A nanobody against a CBS domain protein

An aspartate sits on a short helix of this target, a CBS domain protein from Actinomycetes, with valines and an isoleucine close by and several basic residues beyond them. A nanobody was modelled against the protein, and substitutions were tried on the best design so far. All structures and outcomes described here were computed, and none was tested by experiment.

Target sequence: MKRRVRDVMTRDVVMVSVDSTLVAAARQMREHDIGDVFVLEDGRLFGVLTDRDIVVRAVARGLSPDVVTAGDICSRKLVTVSADDGEWYAVELMRLHTVRRLPVLDRERPVGVLSLGDLAIDLDRDSALATISAAPPNT

Starting nanobody: QVQLVESGGGLVQPRGSLRLSCAASGFSNSRSFMSWYRQAPGKEREMVSTISFRRGRTNYSDSVKGRFTISRDNAKNTVYLHMNSLKPEDTAVYYCNADDFNYEPWGQGTQVTVSS

Co-folded model of the target and the binder:
Amino acid sequence: MKRRVRDVMTRDVVMVSVDSTLVAAARQMREHDIGDVFVLEDGRLFGVLTDRDIVVRAVARGLSPDVVTAGDICSRKLVTVSADDGEWYAVELMRLHTVRRLPVLDRERPVGVLSLGDLAIDLDRDSALATISAAPPNT
Amino acid sequence: QVQLVESGGGLVQPRGSLRLSCAASGFSNSRSFMSWYRQAPGKEREMVSTISFRRGRTNYSDSVKGRFTISRDNAKNTVYLHMNSLKPEDTAVYYCNADDFNYEPWGQGTQVTVSS
């Protein structure tokens, strides 16, 4: 019997506004020891911003992190799951899109994140995760 | 696809003024930012000014702060660089750059020459 995404996801969601500066976003990443944050507009998931995005899309181009915002450079093409989706569906999305983390939504609101780590702990006795772990690292 | 056309350069006397224009097409005004850069002969391209479209926040390099002003006309999809109190060291080819997260297009640039 397969569990729902809400049963296995991490509920600590770190978020910034589309209007947050990149400095503010980077501070959230440092304080929470994480490499990405959700970017929200009016309580809805707008995109995802990674530390790599800040380095490659702003710092490398000489752009001021005090002026450029999370909304300006975040990634908008997101693969997400519903909190009510089955665990197996989330595994398939990770495999299909070659991603290691999925934002978890409830009525367009971010309520968690599902990672390969979360799935590995829950699906330890299932060899399906061995196939996903062989995929190249996400960028 | 973003296409950029810089214009407004020319020869000007010291302490003179110029207004550069950057017209962009295919650009999302609600999500994006635009920057002016310049490159003097034998030097690397350097950031001059940036405007973020979401809140109109602006930044300037120390060398131009107080003398240059970046602004935007949403109706014309155009960004301006208003240059006042020009100095010989402002002589350079000026480029505008609109950046989305996939590509960084460069225009052909516009020459600004401040006579010494």

Residues are numbered sequentially along each chain, not by an antibody scheme. The starting nanobody could not be placed on the target with confidence.

In the first candidate, with Phe53→Arg in CDR2 and Glu104→Asp in CDR3, predicted recognition of the target was poorer than in the starting design. Neither molecule had a dependable binding position, so no contact explained the decline.

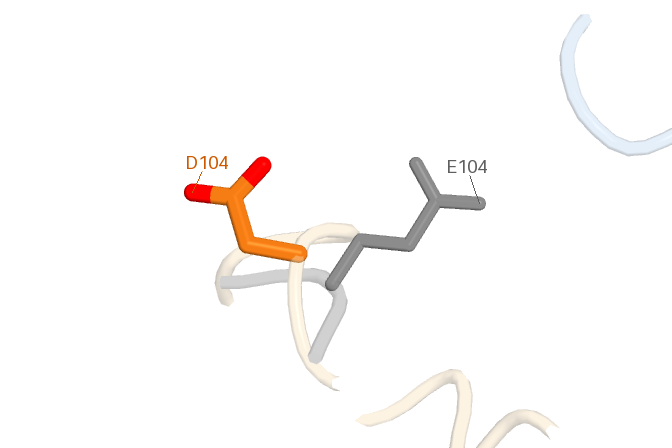
Glu104→Asp, with the old binder laid onto the new pose and no target residue near enough to draw; close-ups show old side chains in gray, new ones in orange and target residues in blue. Dashes in these pictures mark polar contacts in a single prediction; the text counts only contacts that most of the models share.

Compared with the starting design, a candidate with Ser52→Met in CDR2 and Asp99→Ile in CDR3 was predicted to bind about equally well. Two polar side chains became hydrophobic, but the nanobody's placement remained uncertain.

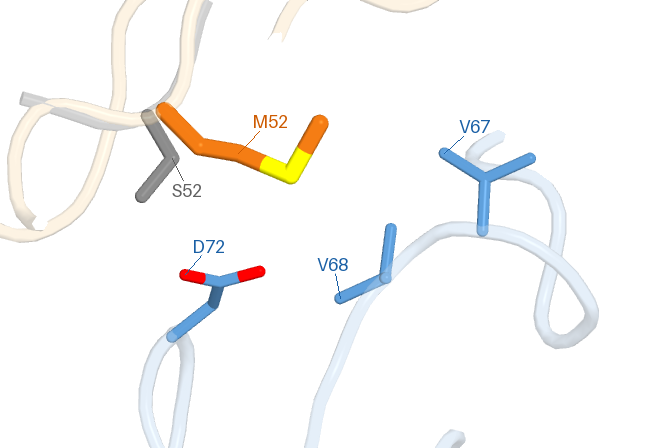
Ser52→Met near target Val67, Val68 and Asp72, with the old binder superposed on the new pose.

Arg31→His in CDR1 and Asn59→Arg in CDR2 likely made the nanobody a looser binder than the starting design. The pair in effect moved a positive charge between loops, and again there were no reliable contacts to interpret.

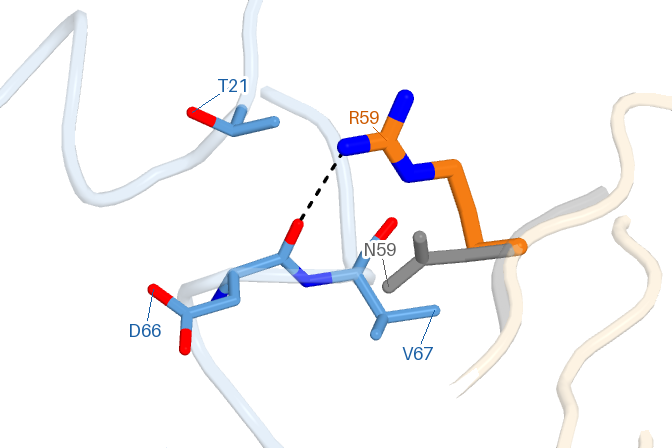
Asn59→Arg near target Thr21, Asp66 and Val67, with the old binder superposed.

When Ser35→Tyr in CDR1 was combined with Phe101→Asp in CDR3, predicted binding went down. One position gained an aromatic ring and the other traded its ring for a charge, but without a settled complex the cause was unclear.

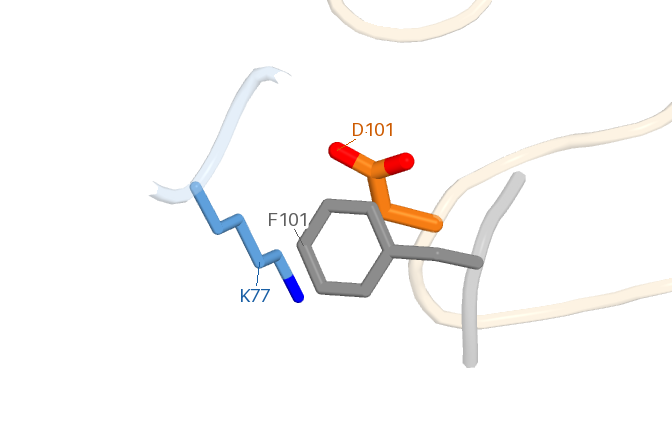
Phe101→Asp near target Lys77, with the old binder superposed.

Arg54→Gly in CDR2 together with Glu104→Asp was likely a wash. Removing one charged side chain and shortening another left the binding position unresolved, and the starting design remained the best so far.

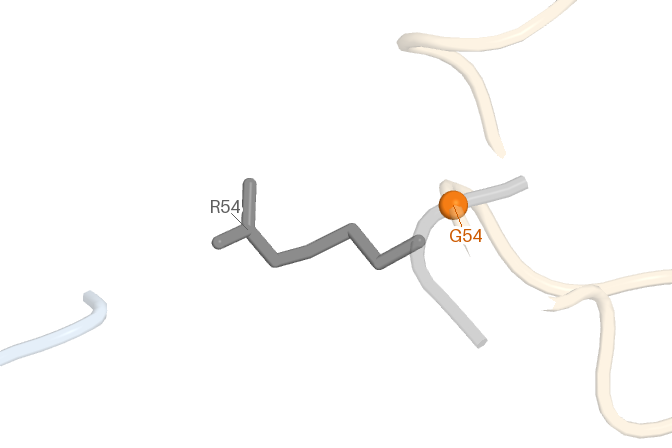
Arg54→Gly, with the old binder superposed and no target residue close enough to show.

In the candidate with Phe33→Leu in CDR1 and Asp99→Phe in CDR3, predicted recognition improved over the starting design. A credible complex now appeared. Binder Leu33 rested against target Val68 and Asp72, and binder Phe99 against target Arg57 and Ile73. An aromatic ring can cover both an isoleucine and the hydrocarbon stem of an arginine, which may have suited this surface better than a carboxylate. The two contributions could not be separated, and both substitutions were carried forward.

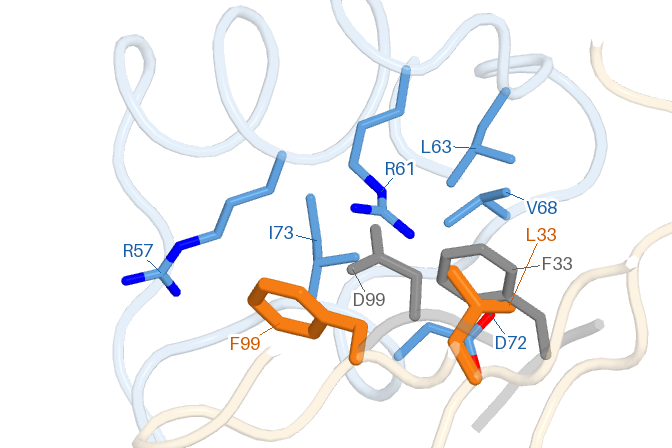
Phe33→Leu and Asp99→Phe among target Arg57, Arg61, Leu63, Val68, Asp72 and Ile73.

Against this new best design, Ser30→Ile in CDR1 with Arg54→Gly was predicted to bind worse. Binder Ser30 had made no lasting contact, whereas Arg54 had lain against target Val18 and formed salt bridges with Asp19 and Glu41. The candidate could no longer be placed reliably. Losing the arginine was a plausible cause, and its removal may have mattered little earlier because there was no defined interface to disrupt.

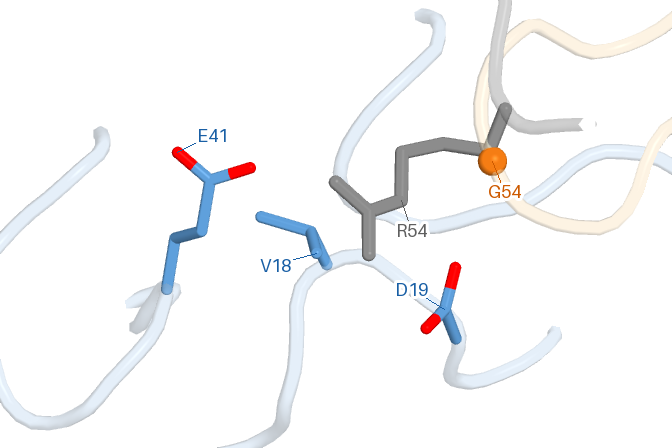
Arg54→Gly beside target Val18, Asp19 and Glu41.

Arg31→Met alone likely made the nanobody a tighter binder than the best design so far. Binder Arg31 had stood close to target Arg76, positive charge against positive charge. The neutral methionine made no consistent contact, so the benefit probably came from relieving repulsion. Binder Ser32 also gained a hydrogen bond to the backbone of target Asp72, while binder Phe53 lost its contacts with Gly71 and Asp72. Met31 was kept.

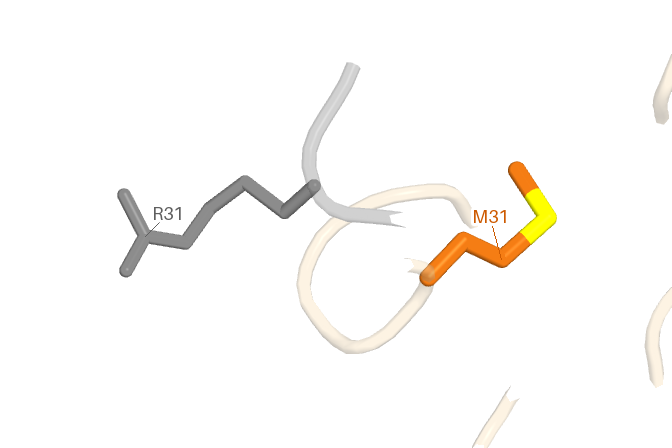
Arg31→Met, with the old binder superposed and no target residue within drawing range.

With Asn102→Asp and Glu104→Asp, both in CDR3, predicted binding went up. Binder Asn102 had only grazed target Lys77, but the similarly sized, negatively charged aspartate lay against it and formed a salt bridge. At position 104, the shorter acid preserved the packing and salt bridge with target Arg61. Binder Arg57 lost contact with target Thr69. The new charge pair offered the simplest explanation, though it was not tested alone, and both aspartates were retained.

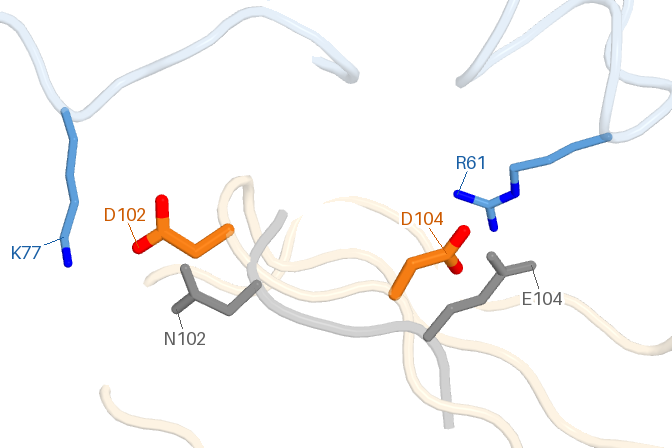
Asn102→Asp and Glu104→Asp with target Lys77 and Arg61.

Leu33→Ala with the reversion Asp104→Glu was likely a major setback. Binder Leu33 had leaned on target Asp72 and binder Asp104 had paired with target Arg61, but now no trustworthy complex remained. Because glutamate had previously made the same salt bridge, suspicion fell mainly on the alanine, which was perhaps too small to fill the leucine's place.

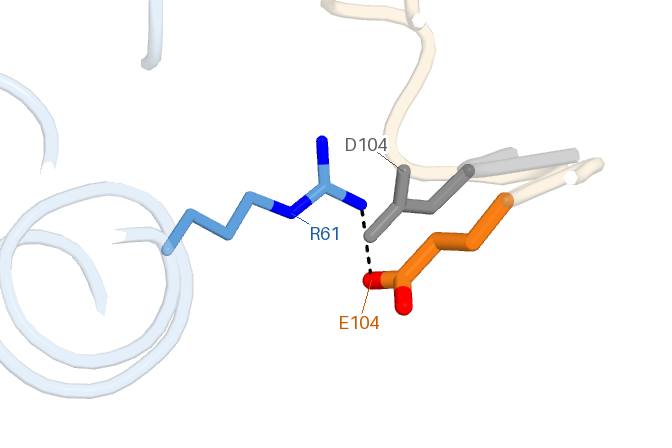
Asp104→Glu beside target Arg61.

In the Leu33→Tyr and Ser52→Lys candidate, predicted recognition was far poorer than in the best design so far. Both original residues had met target Asp72, the leucine by packing and the serine by a hydrogen bond. With the larger side chains, the binding position became uncertain. Lysine could in principle pair with an aspartate, but crowding by either replacement may have outweighed that attraction.

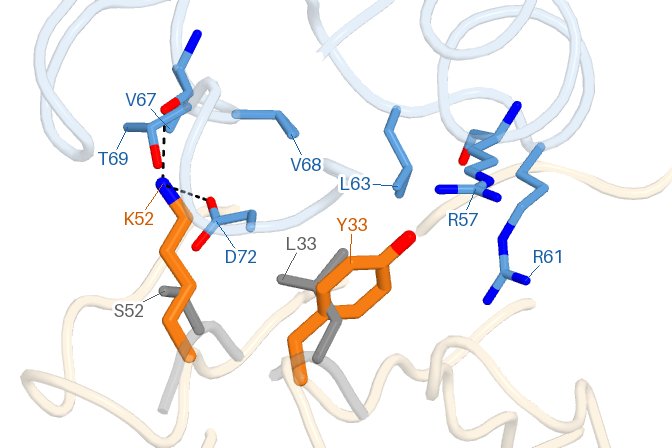
Leu33→Tyr and Ser52→Lys amid target Arg57, Arg61, Leu63, Val67, Val68, Thr69 and Asp72.

Relative to the best design so far, Ser32→Tyr in CDR1 with Phe99→Asn was predicted to bind worse. Binder Tyr32 lay against target Asp72 but lacked the serine's hydrogen bond to its backbone. Binder Asn99 hydrogen-bonded to target Arg61 and gave up the packing on target Arg57 and Ile73. Binder Phe101 left target Arg76 to cover those residues, and binder Thr50 lost target Leu63. The shift suggested that this patch favored a ring, although either substitution could have caused the decline.

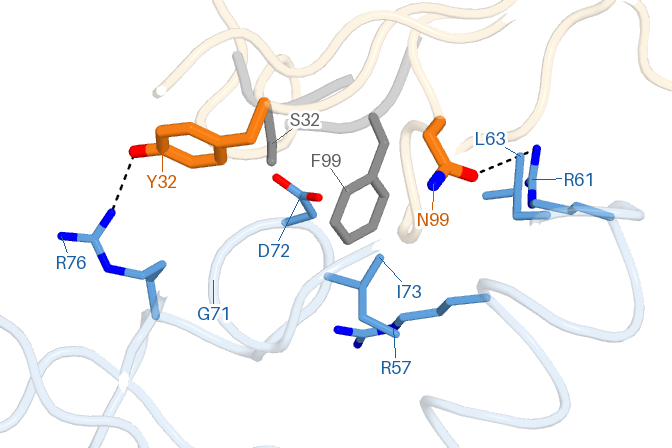
Ser32→Tyr and Phe99→Asn with target Arg57, Arg61, Leu63, Gly71, Asp72, Ile73 and Arg76.

Ser52→Asn by itself likely made the nanobody a looser binder. Asparagine still hydrogen-bonded to target Asp72, so the cost seemed to lie elsewhere. Binder Thr50 lost target Leu63, and binder Arg54 lost both its salt bridge with Glu41 and its contact with Phe46, while binder Phe101 picked up target Ser75. The longer side chain may have kept its bond at the price of displacing CDR2.

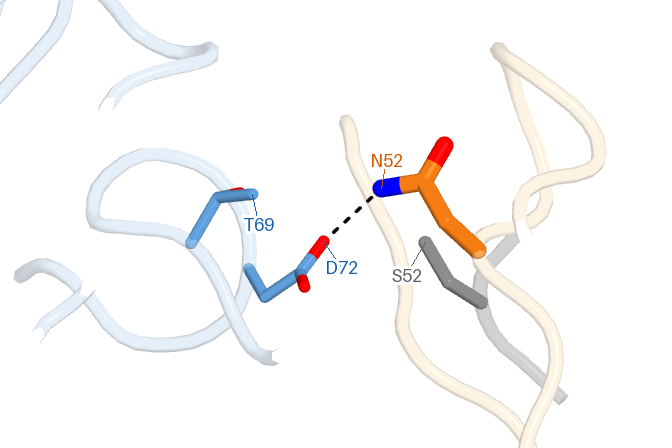
Ser52→Asn beside target Thr69 and Asp72.

When Asn59→Arg was made alone, predicted binding fell sharply. Binder Asn59 had only brushed target Ser64, whereas arginine lay against Ser64 and Val67 and formed a salt bridge with Asp66. Binder Leu33 and Ser52 also gained packing. However, binder Ser32 shifted its hydrogen bond from the backbone of target Asp72 to the side chain, framework Tyr37 lost its packing on target Arg61, and binder Arg54 lost target Phe46. The attractive local pairing may have pulled the wider interface out of register.

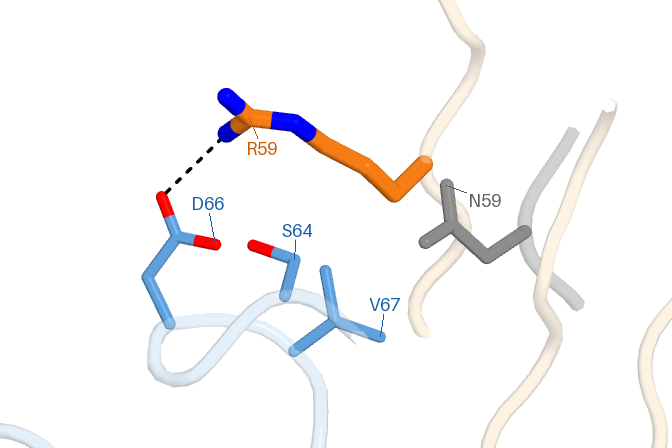
Asn59→Arg with target Ser64, Asp66 and Val67.

Ser52→Thr with Phe101→Arg was likely an improvement. Binder Thr52 packed against target Asp72 in place of the serine's hydrogen bond. Binder Phe101 had touched target Phe46 and Arg76; the arginine stayed against Arg76 and hydrogen-bonded to the backbone of Gly71, Asp72 and Cys74. Carbonyl oxygens exposed at the end of a helix are good partners for a guanidinium group, which may explain why a positive charge was tolerated so near Arg76. Binder Leu33 moved from target Asp72 to Leu63 and Val68, and binder Phe99 added contact with target Arg61. Neither substitution was isolated, and both were carried forward.

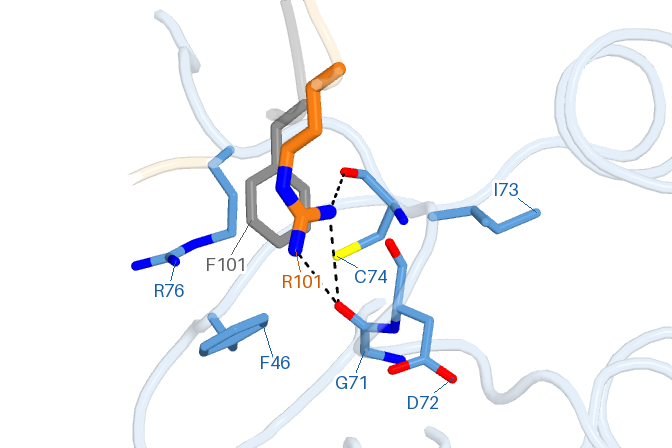
Phe101→Arg with target Phe46, Gly71, Asp72, Ile73, Cys74 and Arg76.

In the candidate with Phe53→Arg and, in CDR3, Tyr103→Leu, predicted recognition was much poorer than in the best design so far. Neither position held a stable target contact before or after, so direct interactions did not explain the drop. Binder Arg54 gained a salt bridge with target Asp19, but binder Ser32 lost its packing on Asp72, Leu33 lost Leu63, and Arg101 lost its bond to Gly71. One or both aromatic residues may have helped shape the loops.

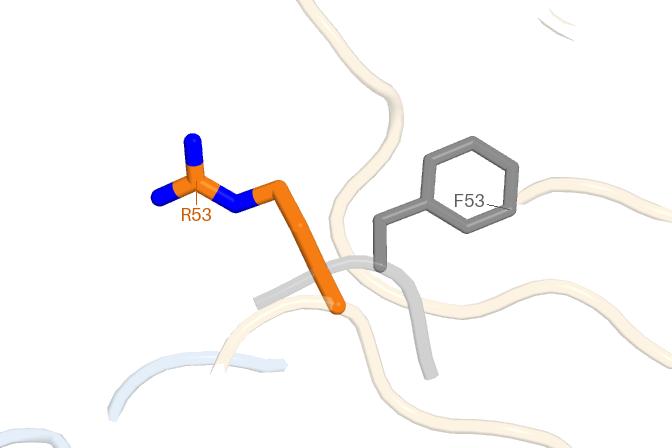
Phe53→Arg, with no target residue near enough to draw.

Compared with the best design so far, Asn29→Val in CDR1 with Arg54→Gly was predicted to bind far worse. Position 29 made no persistent contact in either form. Glycine surrendered the arginine's packing on target Val18 and its salt bridge with Glu41. Binder Ser32 also lost its hold on target Asp72, and binder Thr50 lost Leu63. New contacts from binder Met31, Leu33 and Phe53 apparently did not compensate. The result again pointed to Arg54, although it was never replaced alone.

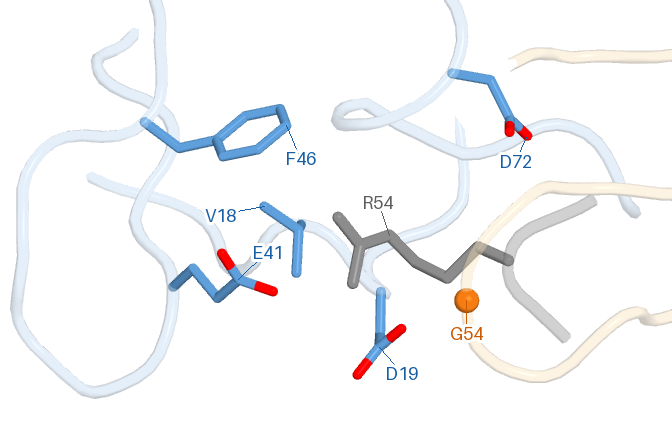
Arg54→Gly with target Val18, Asp19, Glu41, Phe46 and Asp72.

The best design overall was the candidate that introduced Thr52 and Arg101. It carried Arg31→Met, Phe33→Leu, Ser52→Thr, Asp99→Phe, Phe101→Arg, Asn102→Asp and Glu104→Asp. It was predicted to bind far better than the starting nanobody, though its modelled interface was only moderately certain.

Final nanobody: QVQLVESGGGLVQPRGSLRLSCAASGFSNSMSLMSWYRQAPGKEREMVSTITFRRGRTNYSDSVKGRFTISRDNAKNTVYLHMNSLKPEDTAVYYCNAFDRDYDPWGQGTQVTVSS

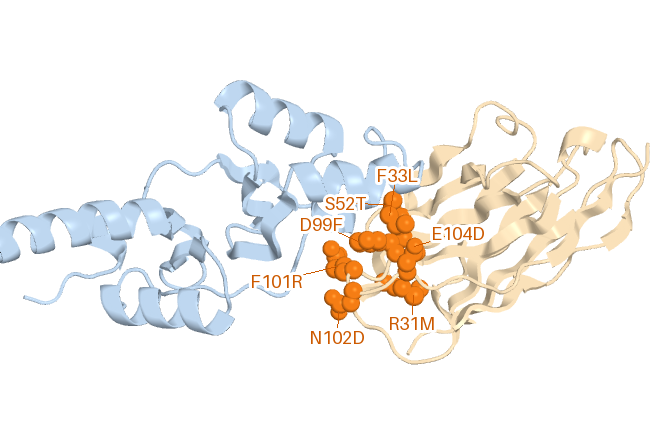
The final complex, with the target in pale blue, the binder in pale orange and the side chains that differ from the start as orange spheres.

Around target Asp72, the predictions favored compact binder residues: serine at 32 to bond with the backbone, threonine at 52 to pack closely, and leucine at 33 to cover nearby Leu63 and Val68. They favored an aromatic ring at 99 over target Arg57, Arg61 and Ile73, and an arginine at 101 reaching the backbone of Gly71, Asp72 and Cys74. Complementary charges completed the modelled interface, with binder Arg54 and Arg55 facing target Glu41 and Asp19, and acids at 102 and 104 facing Lys77 and Arg61. Binder Tyr37 and Asn97 also hydrogen-bonded to target Arg61.

The predictions disfavored arginine at binder position 31, near target Arg76, and at 59, despite its salt bridge, as well as asparagine or lysine at 52. On the weaker evidence of paired substitutions, they also argued against a much smaller or larger residue at 33, glycine at 54, and replacing the rings at 53 and 103. Overall, they favored additions that matched the local charge and shape while leaving most of the surrounding contacts in place.